User: Which surface of the target does this nanobody cover? The target is an HPt (histidine-containing phosphotransfer) domain-containing protein from Glaciimonas.

Target sequence: MNQANSYIYIDPLVLFNATGGDIESFRSLSHTFLEIAPPMFERLKTAILVGDAKLIGREIHSFRGTTALVGAIQLTSSLVELEQLVQDQGVSYLAQHIGKLWLLFCLVTQEVKDSIMYFQGDLG

Starting nanobody: EVQLVESGGGLVQAGGSLGLSCSASGLTLSSGINGWYRQAPGKQREFVARILNDGSTNYADTVKGRFTISRDNAKNTVYLQMNSLKPEDTAVYYCSSFTKSFKEYWGQGTLVTVSS

Modelled complex:
Amino acid sequence: MNQANSYIYIDPLVLFNATGGDIESFRSLSHTFLEIAPPMFERLKTAILVGDAKLIGREIHSFRGTTALVGAIQLTSSLVELEQLVQDQGVSYLAQHIGKLWLLFCLVTQEVKDSIMYFQGDLG
Amino acid sequence: EVQLVESGGGLVQAGGSLGLSCSASGLTLSSGINGWYRQAPGKQREFVARILNDGSTNYADTVKGRFTISRDNAKNTVYLQMNSLKPEDTAVYYCSSFTKSFKEYWGQGTLVTVSS
């Protein structure tokens, strides 16, 4: 039985299918995610700590577009919920969510790295 | 400096059990995500198990129900208990730690051989 790697926090087929099944494009975009996503998370964290509702909204939209590309459903859903929380309750209660977002993002990052190795194919 | 050191690897018969441990120095395991990966000869390294900073766990489907990851925060050590071992579990097992600053640390690996 051929078993694929278990992915709990991403779905690498989302990005792979978006590239038309092109392994080189998949690897390139996955590497780009690993390069650009950490600064995006840091900008969102900073916006939350500053309490700037407008900036938070812009950073959520930017970040969740990026997380959706790698099929990170849990993280993307948490960002959508955070956006609703800003609208419903304002910015004062957002800082307590940073820890969970960080944890989900770390797990997503770890699995994106794993997927690059898996989609390189067997070396031998 | 950071070091992760695995131990407990060896030769075991199919159906048997083996416990691996990973001791850390230079970092606190409980502040990050700790895991076990394995690499069989001629194959890519694959995820086995992870334990999060809140103690919750994830497992690859191929080991679920047979392997258990745990952590002793006082000893700064993460463990992998492997039960019902199969020849396809034969691999070098690596301990990992993924920190809050997105930095990864790996041990040197410990060989587990499961004979039929």

Advisor: It covers mainly the target's helical stretch from W102 to M117, along with loop residues I8 and Y9. Numbering runs sequentially along each chain, without an antibody scheme. All structures and outcomes here come from computation, and none has been checked by experiment. Each variant is compared with the parent, the best design so far.

User: What does K100Q do in the binder's CDR3?

Advisor: Predicted affinity is about the same, so the parent stays. Glutamine, like lysine, lies against target W102 and makes a backbone hydrogen bond to it. The positive charge appears dispensable.

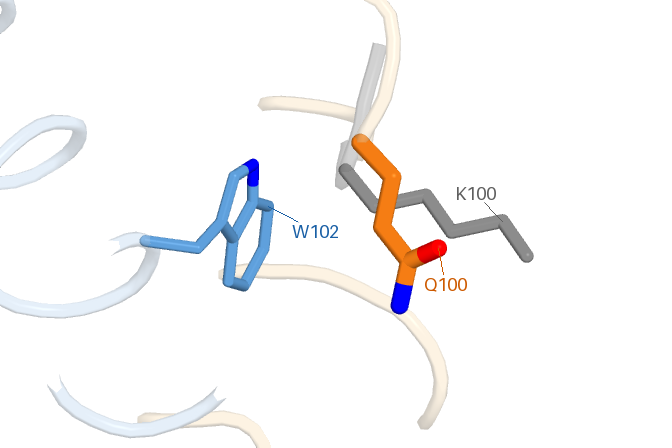
K100Q beside target W102, with the old side chain gray, the new one orange and target residues blue. The close-ups each come from a single predicted structure, whose polar contacts are dashed; the description keeps to bonds found in a majority of the models.

User: And F102L, in the same loop?

Advisor: Computed binding goes up, and this variant becomes the parent. Phenylalanine touches target W102, F105 and C106; leucine keeps the first two and trades C106 for P38. A smaller, flexible hydrophobic side chain may fit this patch more comfortably.

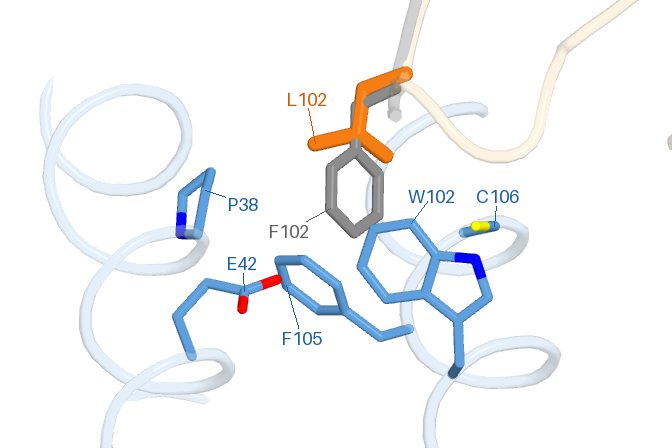
F102L with target P38, E42, W102, F105 and C106.

User: What about L102T?

Advisor: Predicted affinity is far lower, so leucine stays. The variant cannot be placed reliably on the target. Short, polar threonine probably cannot replace leucine's greasy contact with target P38, W102 and F105.

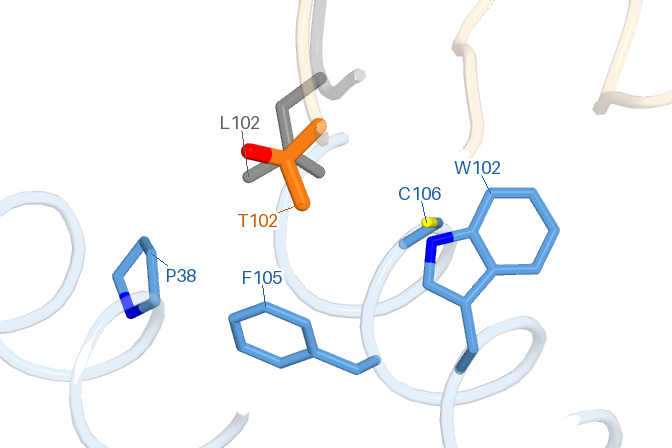
L102T with target P38, W102, F105 and C106.

User: How does Y59F+K100L fare, in CDR2 and CDR3?

Advisor: Computed binding goes up sharply, and both substitutions enter the parent. Neither residue at binder position 59 touches the target consistently. L100 retains the backbone hydrogen bond to target W102, while its packing shifts from that tryptophan to C106.

Elsewhere, binder F98 gains contact with target K113 and binder L102 with target T109, while binder Q44 loses a hydrogen bond to the backbone of target M117. This variant alone cannot separate the two substitutions.

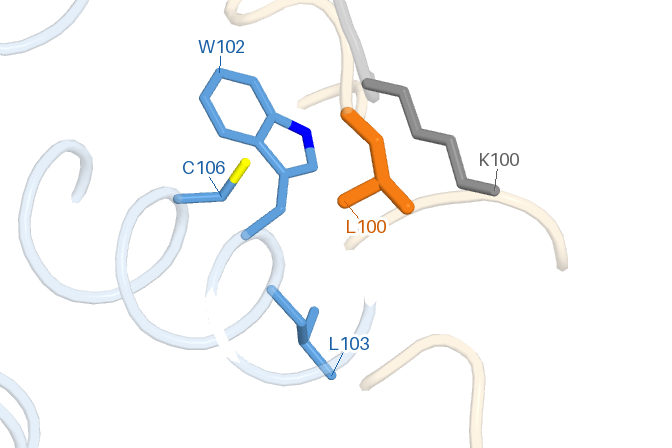
K100L with target W102, L103 and C106.

User: What happens with N58E in CDR2?

Advisor: Predicted affinity hardly moves, and asparagine is kept. Both side chains rest against target I8 and Y9 and hydrogen-bond to Y9, so the added charge seems to bring nothing new.

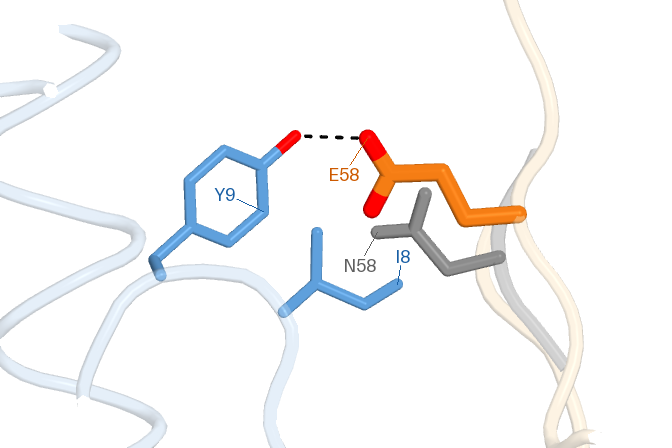
N58E with target I8 and Y9.

User: And F98S in CDR3?

Advisor: Computed binding goes down steeply, leaving the parent in place. The phenylalanine ring spans target C106, T109, Q110 and K113, whereas serine offers only a hydrogen bond to Q110. Binder E104 gains a salt bridge with target K113, but these polar contacts apparently cannot replace the ring's broad coverage.

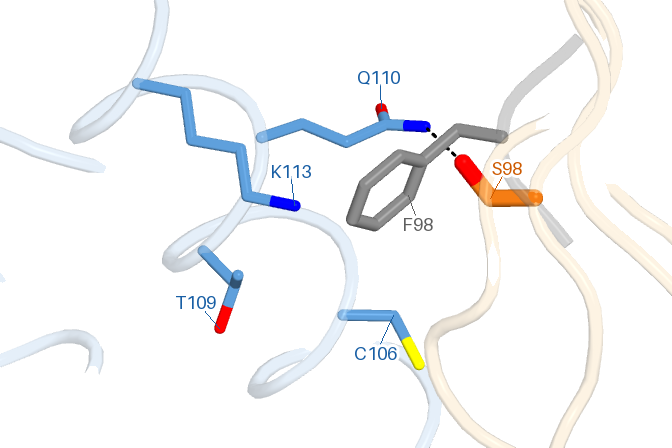
F98S with target C106, T109, Q110 and K113.

User: What does the reversal L102F do in this parent?

Advisor: It makes predicted affinity much lower, so leucine remains. Both residues touch target P38, C106 and T109, but phenylalanine contacts F105 in place of W102, which binder L100 picks up. Those contacts do not explain so large a drop, though leucine now beats phenylalanine in two backgrounds.

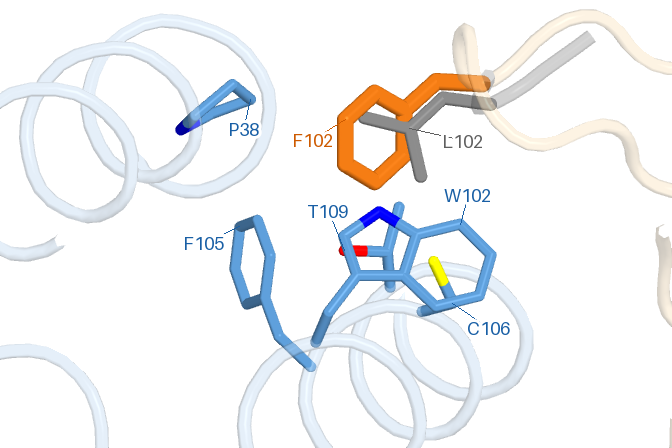
L102F with target P38, W102, F105, C106 and T109.

User: How about L100F?

Advisor: Computed binding is essentially unchanged, and the parent stands. The ring keeps the backbone hydrogen bond and the contact with target C106, and adds packing against target W102 and L103. Meanwhile binder L102 loses target T109. Touching more residues does not necessarily improve a design.

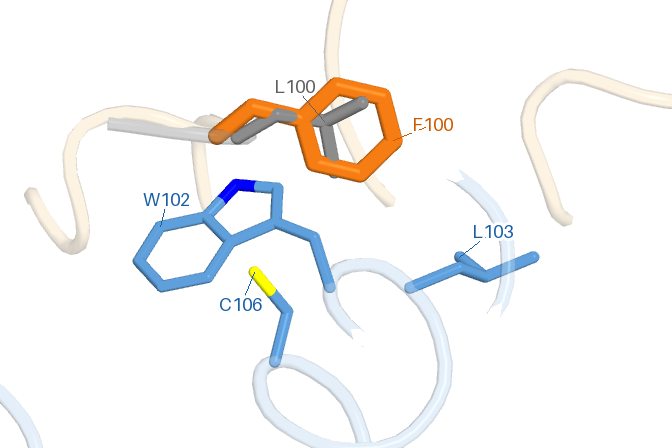
L100F with target W102, L103 and C106.

User: And L100I?

Advisor: Predicted affinity is lower, so L100 is retained. The backbone hydrogen bond to target W102 survives, but isoleucine misses target C106, and binder L102 again loses target T109. Branching next to the backbone may prevent the packing that leucine and phenylalanine both achieve.

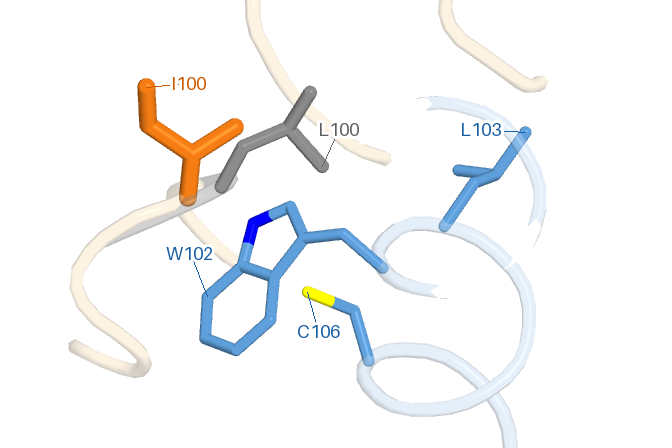
L100I with target W102, L103 and C106.

User: What comes of L52F in CDR2?

Advisor: Computed binding goes down a long way, and the variant is dropped. Leucine sits against target L107; with phenylalanine, no dependable pose emerges. The rigid ring may be too bulky for this spot.

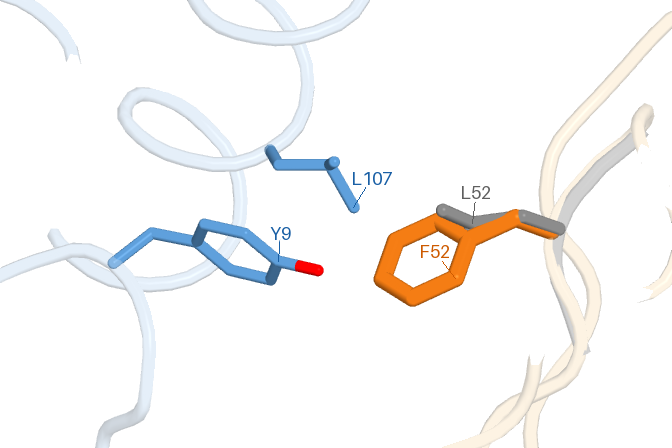
L52F overlaid on the parent's pose, with target Y9 and L107.

User: What about R50H, also in CDR2?

Advisor: Predicted affinity is far lower, so arginine stays. It hydrogen-bonds to target Q110 and lies against target E111, forming a salt bridge with it. The histidine variant has no trustworthy placement, plausibly because histidine is shorter and mostly uncharged.

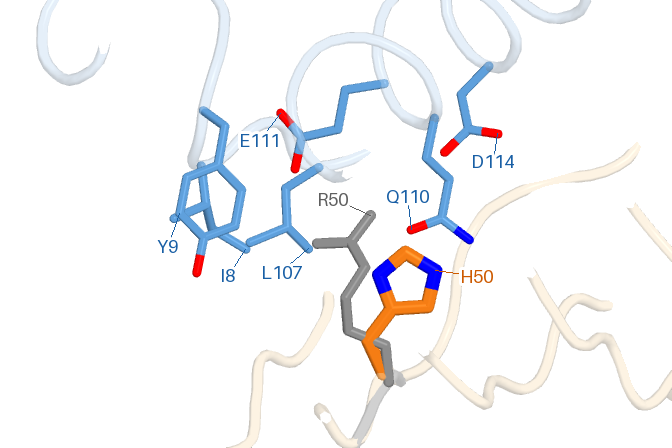
R50H overlaid on the parent's pose, with target I8, Y9, L107, Q110, E111 and D114.

User: And R50S?

Advisor: Here too computed binding goes down heavily, and the parent is unchanged. The pose is again uncertain. That a small side chain fares badly as well suggests the trouble is losing arginine's reach and charge toward target Q110 and E111.

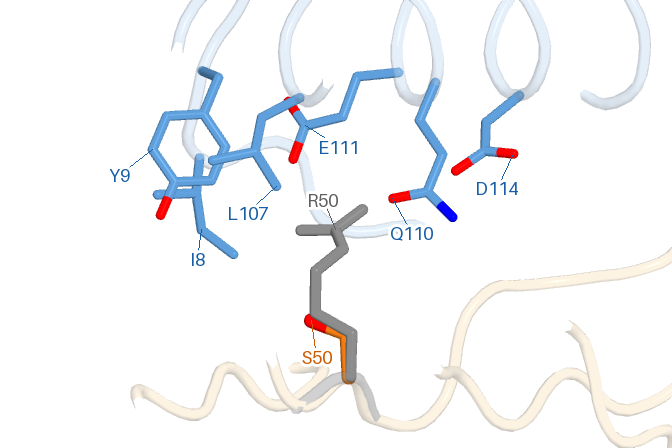
R50S overlaid on the parent's pose, with target I8, Y9, L107, Q110, E111 and D114.

User: What does F98Y do?

Advisor: Predicted affinity is higher, making this the new parent. Tyrosine preserves the ring's contacts with target C106, T109, Q110 and K113 and adds a hydrogen bond to T109, although binder L102 loses its contact with that threonine. Unlike serine, tyrosine supplies a hydroxyl without sacrificing coverage, which probably explains the gain.

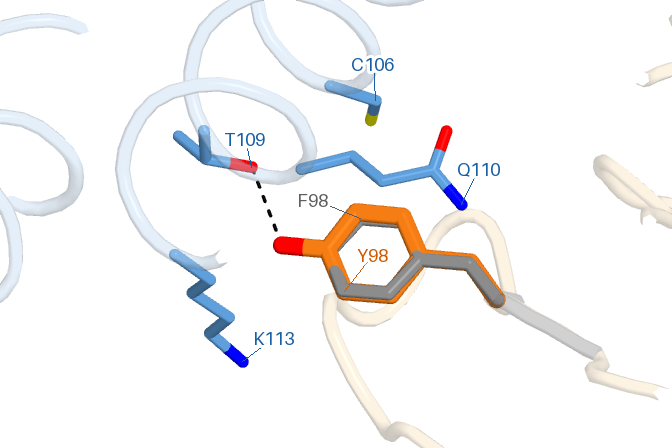
F98Y with target C106, T109, Q110 and K113.

User: And the reversal F59Y?

Advisor: Computed binding stays about level, so F59 is kept. Either ring only grazes target I8. Since undoing Y59F matters so little, K100L probably accounts for the earlier pair's gain.

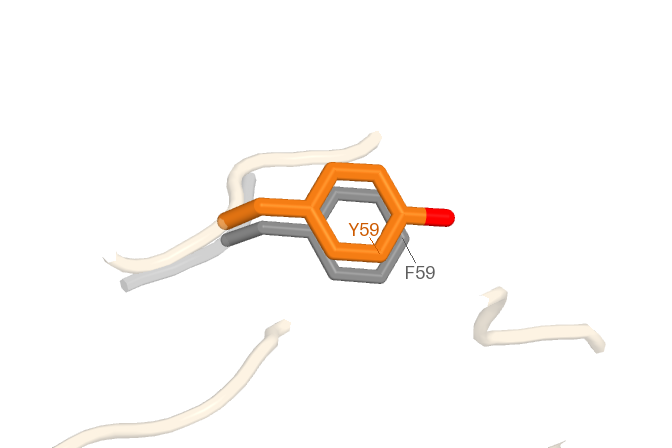
F59Y, with no target residue near enough to draw.

User: How does L52Y fare?

Advisor: Predicted affinity is much lower, and leucine stays. In place of leucine's contact with target L107, there is no reliable binding arrangement to inspect. Adding a hydroxyl to the ring does not appear to relieve the suspected crowding.

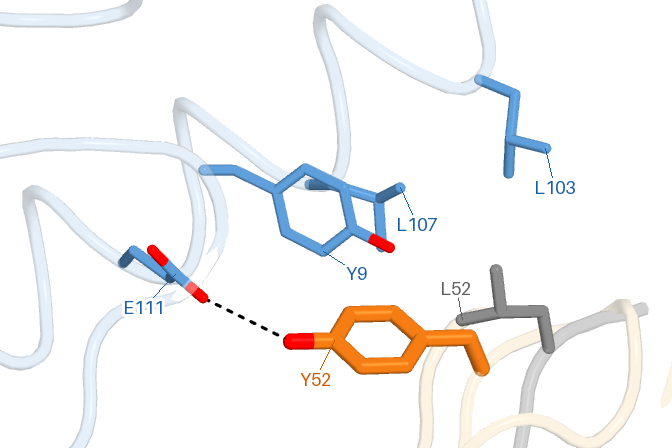
L52Y with target Y9, L103, L107 and E111.

User: What about L52W?

Advisor: Computed binding goes down sharply, so the parent holds. Tryptophan also leaves the pose unresolved. All the aromatic replacements are consistent with limited room beside target L107, though that remains an inference.

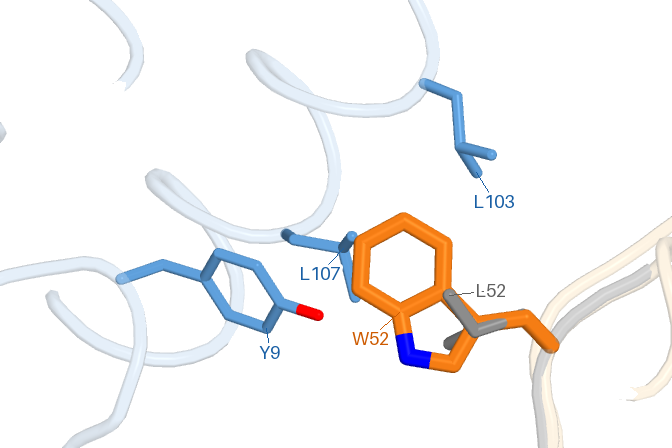
L52W overlaid on the parent's pose, with target Y9, L103 and L107.

User: And F59L?

Advisor: Predicted affinity is much the same, and the substitution is not carried forward. Phenylalanine's glancing touch on target I8 gives way to no consistent contact, while binder Q44 gains a hydrogen bond to the backbone of target G121. Binder position 59 seems peripheral.

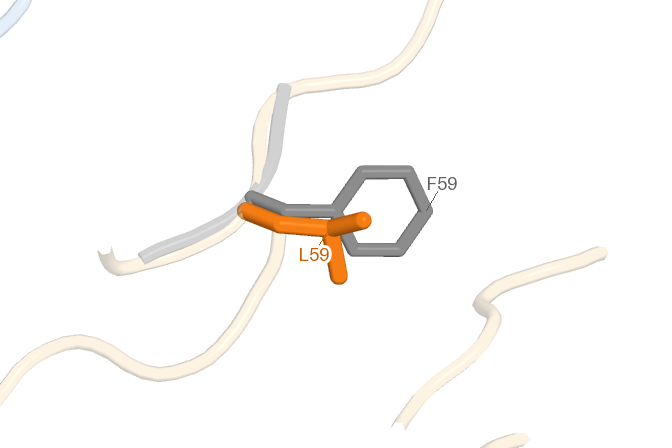
F59L, with no target residue near enough to draw.

User: Which design is best overall?

Advisor: The one carrying Y59F+F98Y+K100L+F102L. Its predicted affinity is far higher than the starting nanobody's, and its interface is modelled with confidence.

Final sequence: EVQLVESGGGLVQAGGSLGLSCSASGLTLSSGINGWYRQAPGKQREFVARILNDGSTNFADTVKGRFTISRDNAKNTVYLQMNSLKPEDTAVYYCSSYTLSLKEYWGQGTLVTVSS

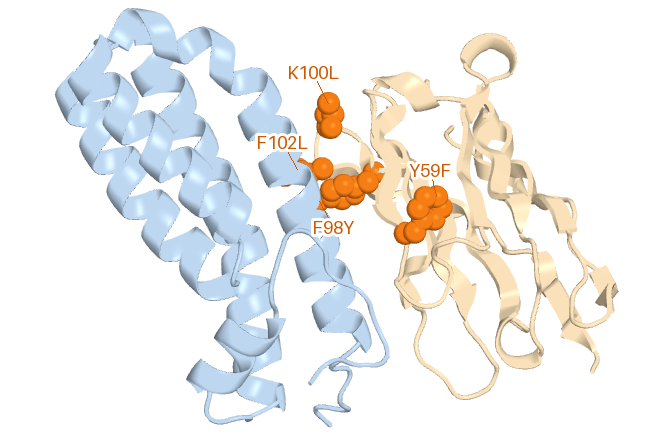
The whole final complex, with the target pale blue, the binder pale orange and side chains that differ from the start as orange spheres.

User: What does this target want from a binder?

Advisor: The predictions favor well-fitted hydrophobic side chains along the target helix, with polar partners beside them. In CDR3, binder position 98 does best with tyrosine, covering target C106, T109, Q110 and K113 and hydrogen-bonding to T109. Position 100 suits leucine or phenylalanine against target C106, and position 102 prefers leucine against target P38, W102 and C106.

In CDR2, they favor leucine at 52 against target L107 and arginine at 50 for target Q110 and E111. Binder position 58 accepts asparagine or glutamate beside target I8 and Y9, and 59 tolerates each residue tried. Binder I33, against target L103, C106 and L107, and binder Y37, against target D114, also contribute contacts, but no variant tests them.

The predictions argue against aromatic rings at binder position 52, histidine or serine at 50, serine at 98, isoleucine or the long polar lysine and glutamine at 100, and threonine or phenylalanine at 102.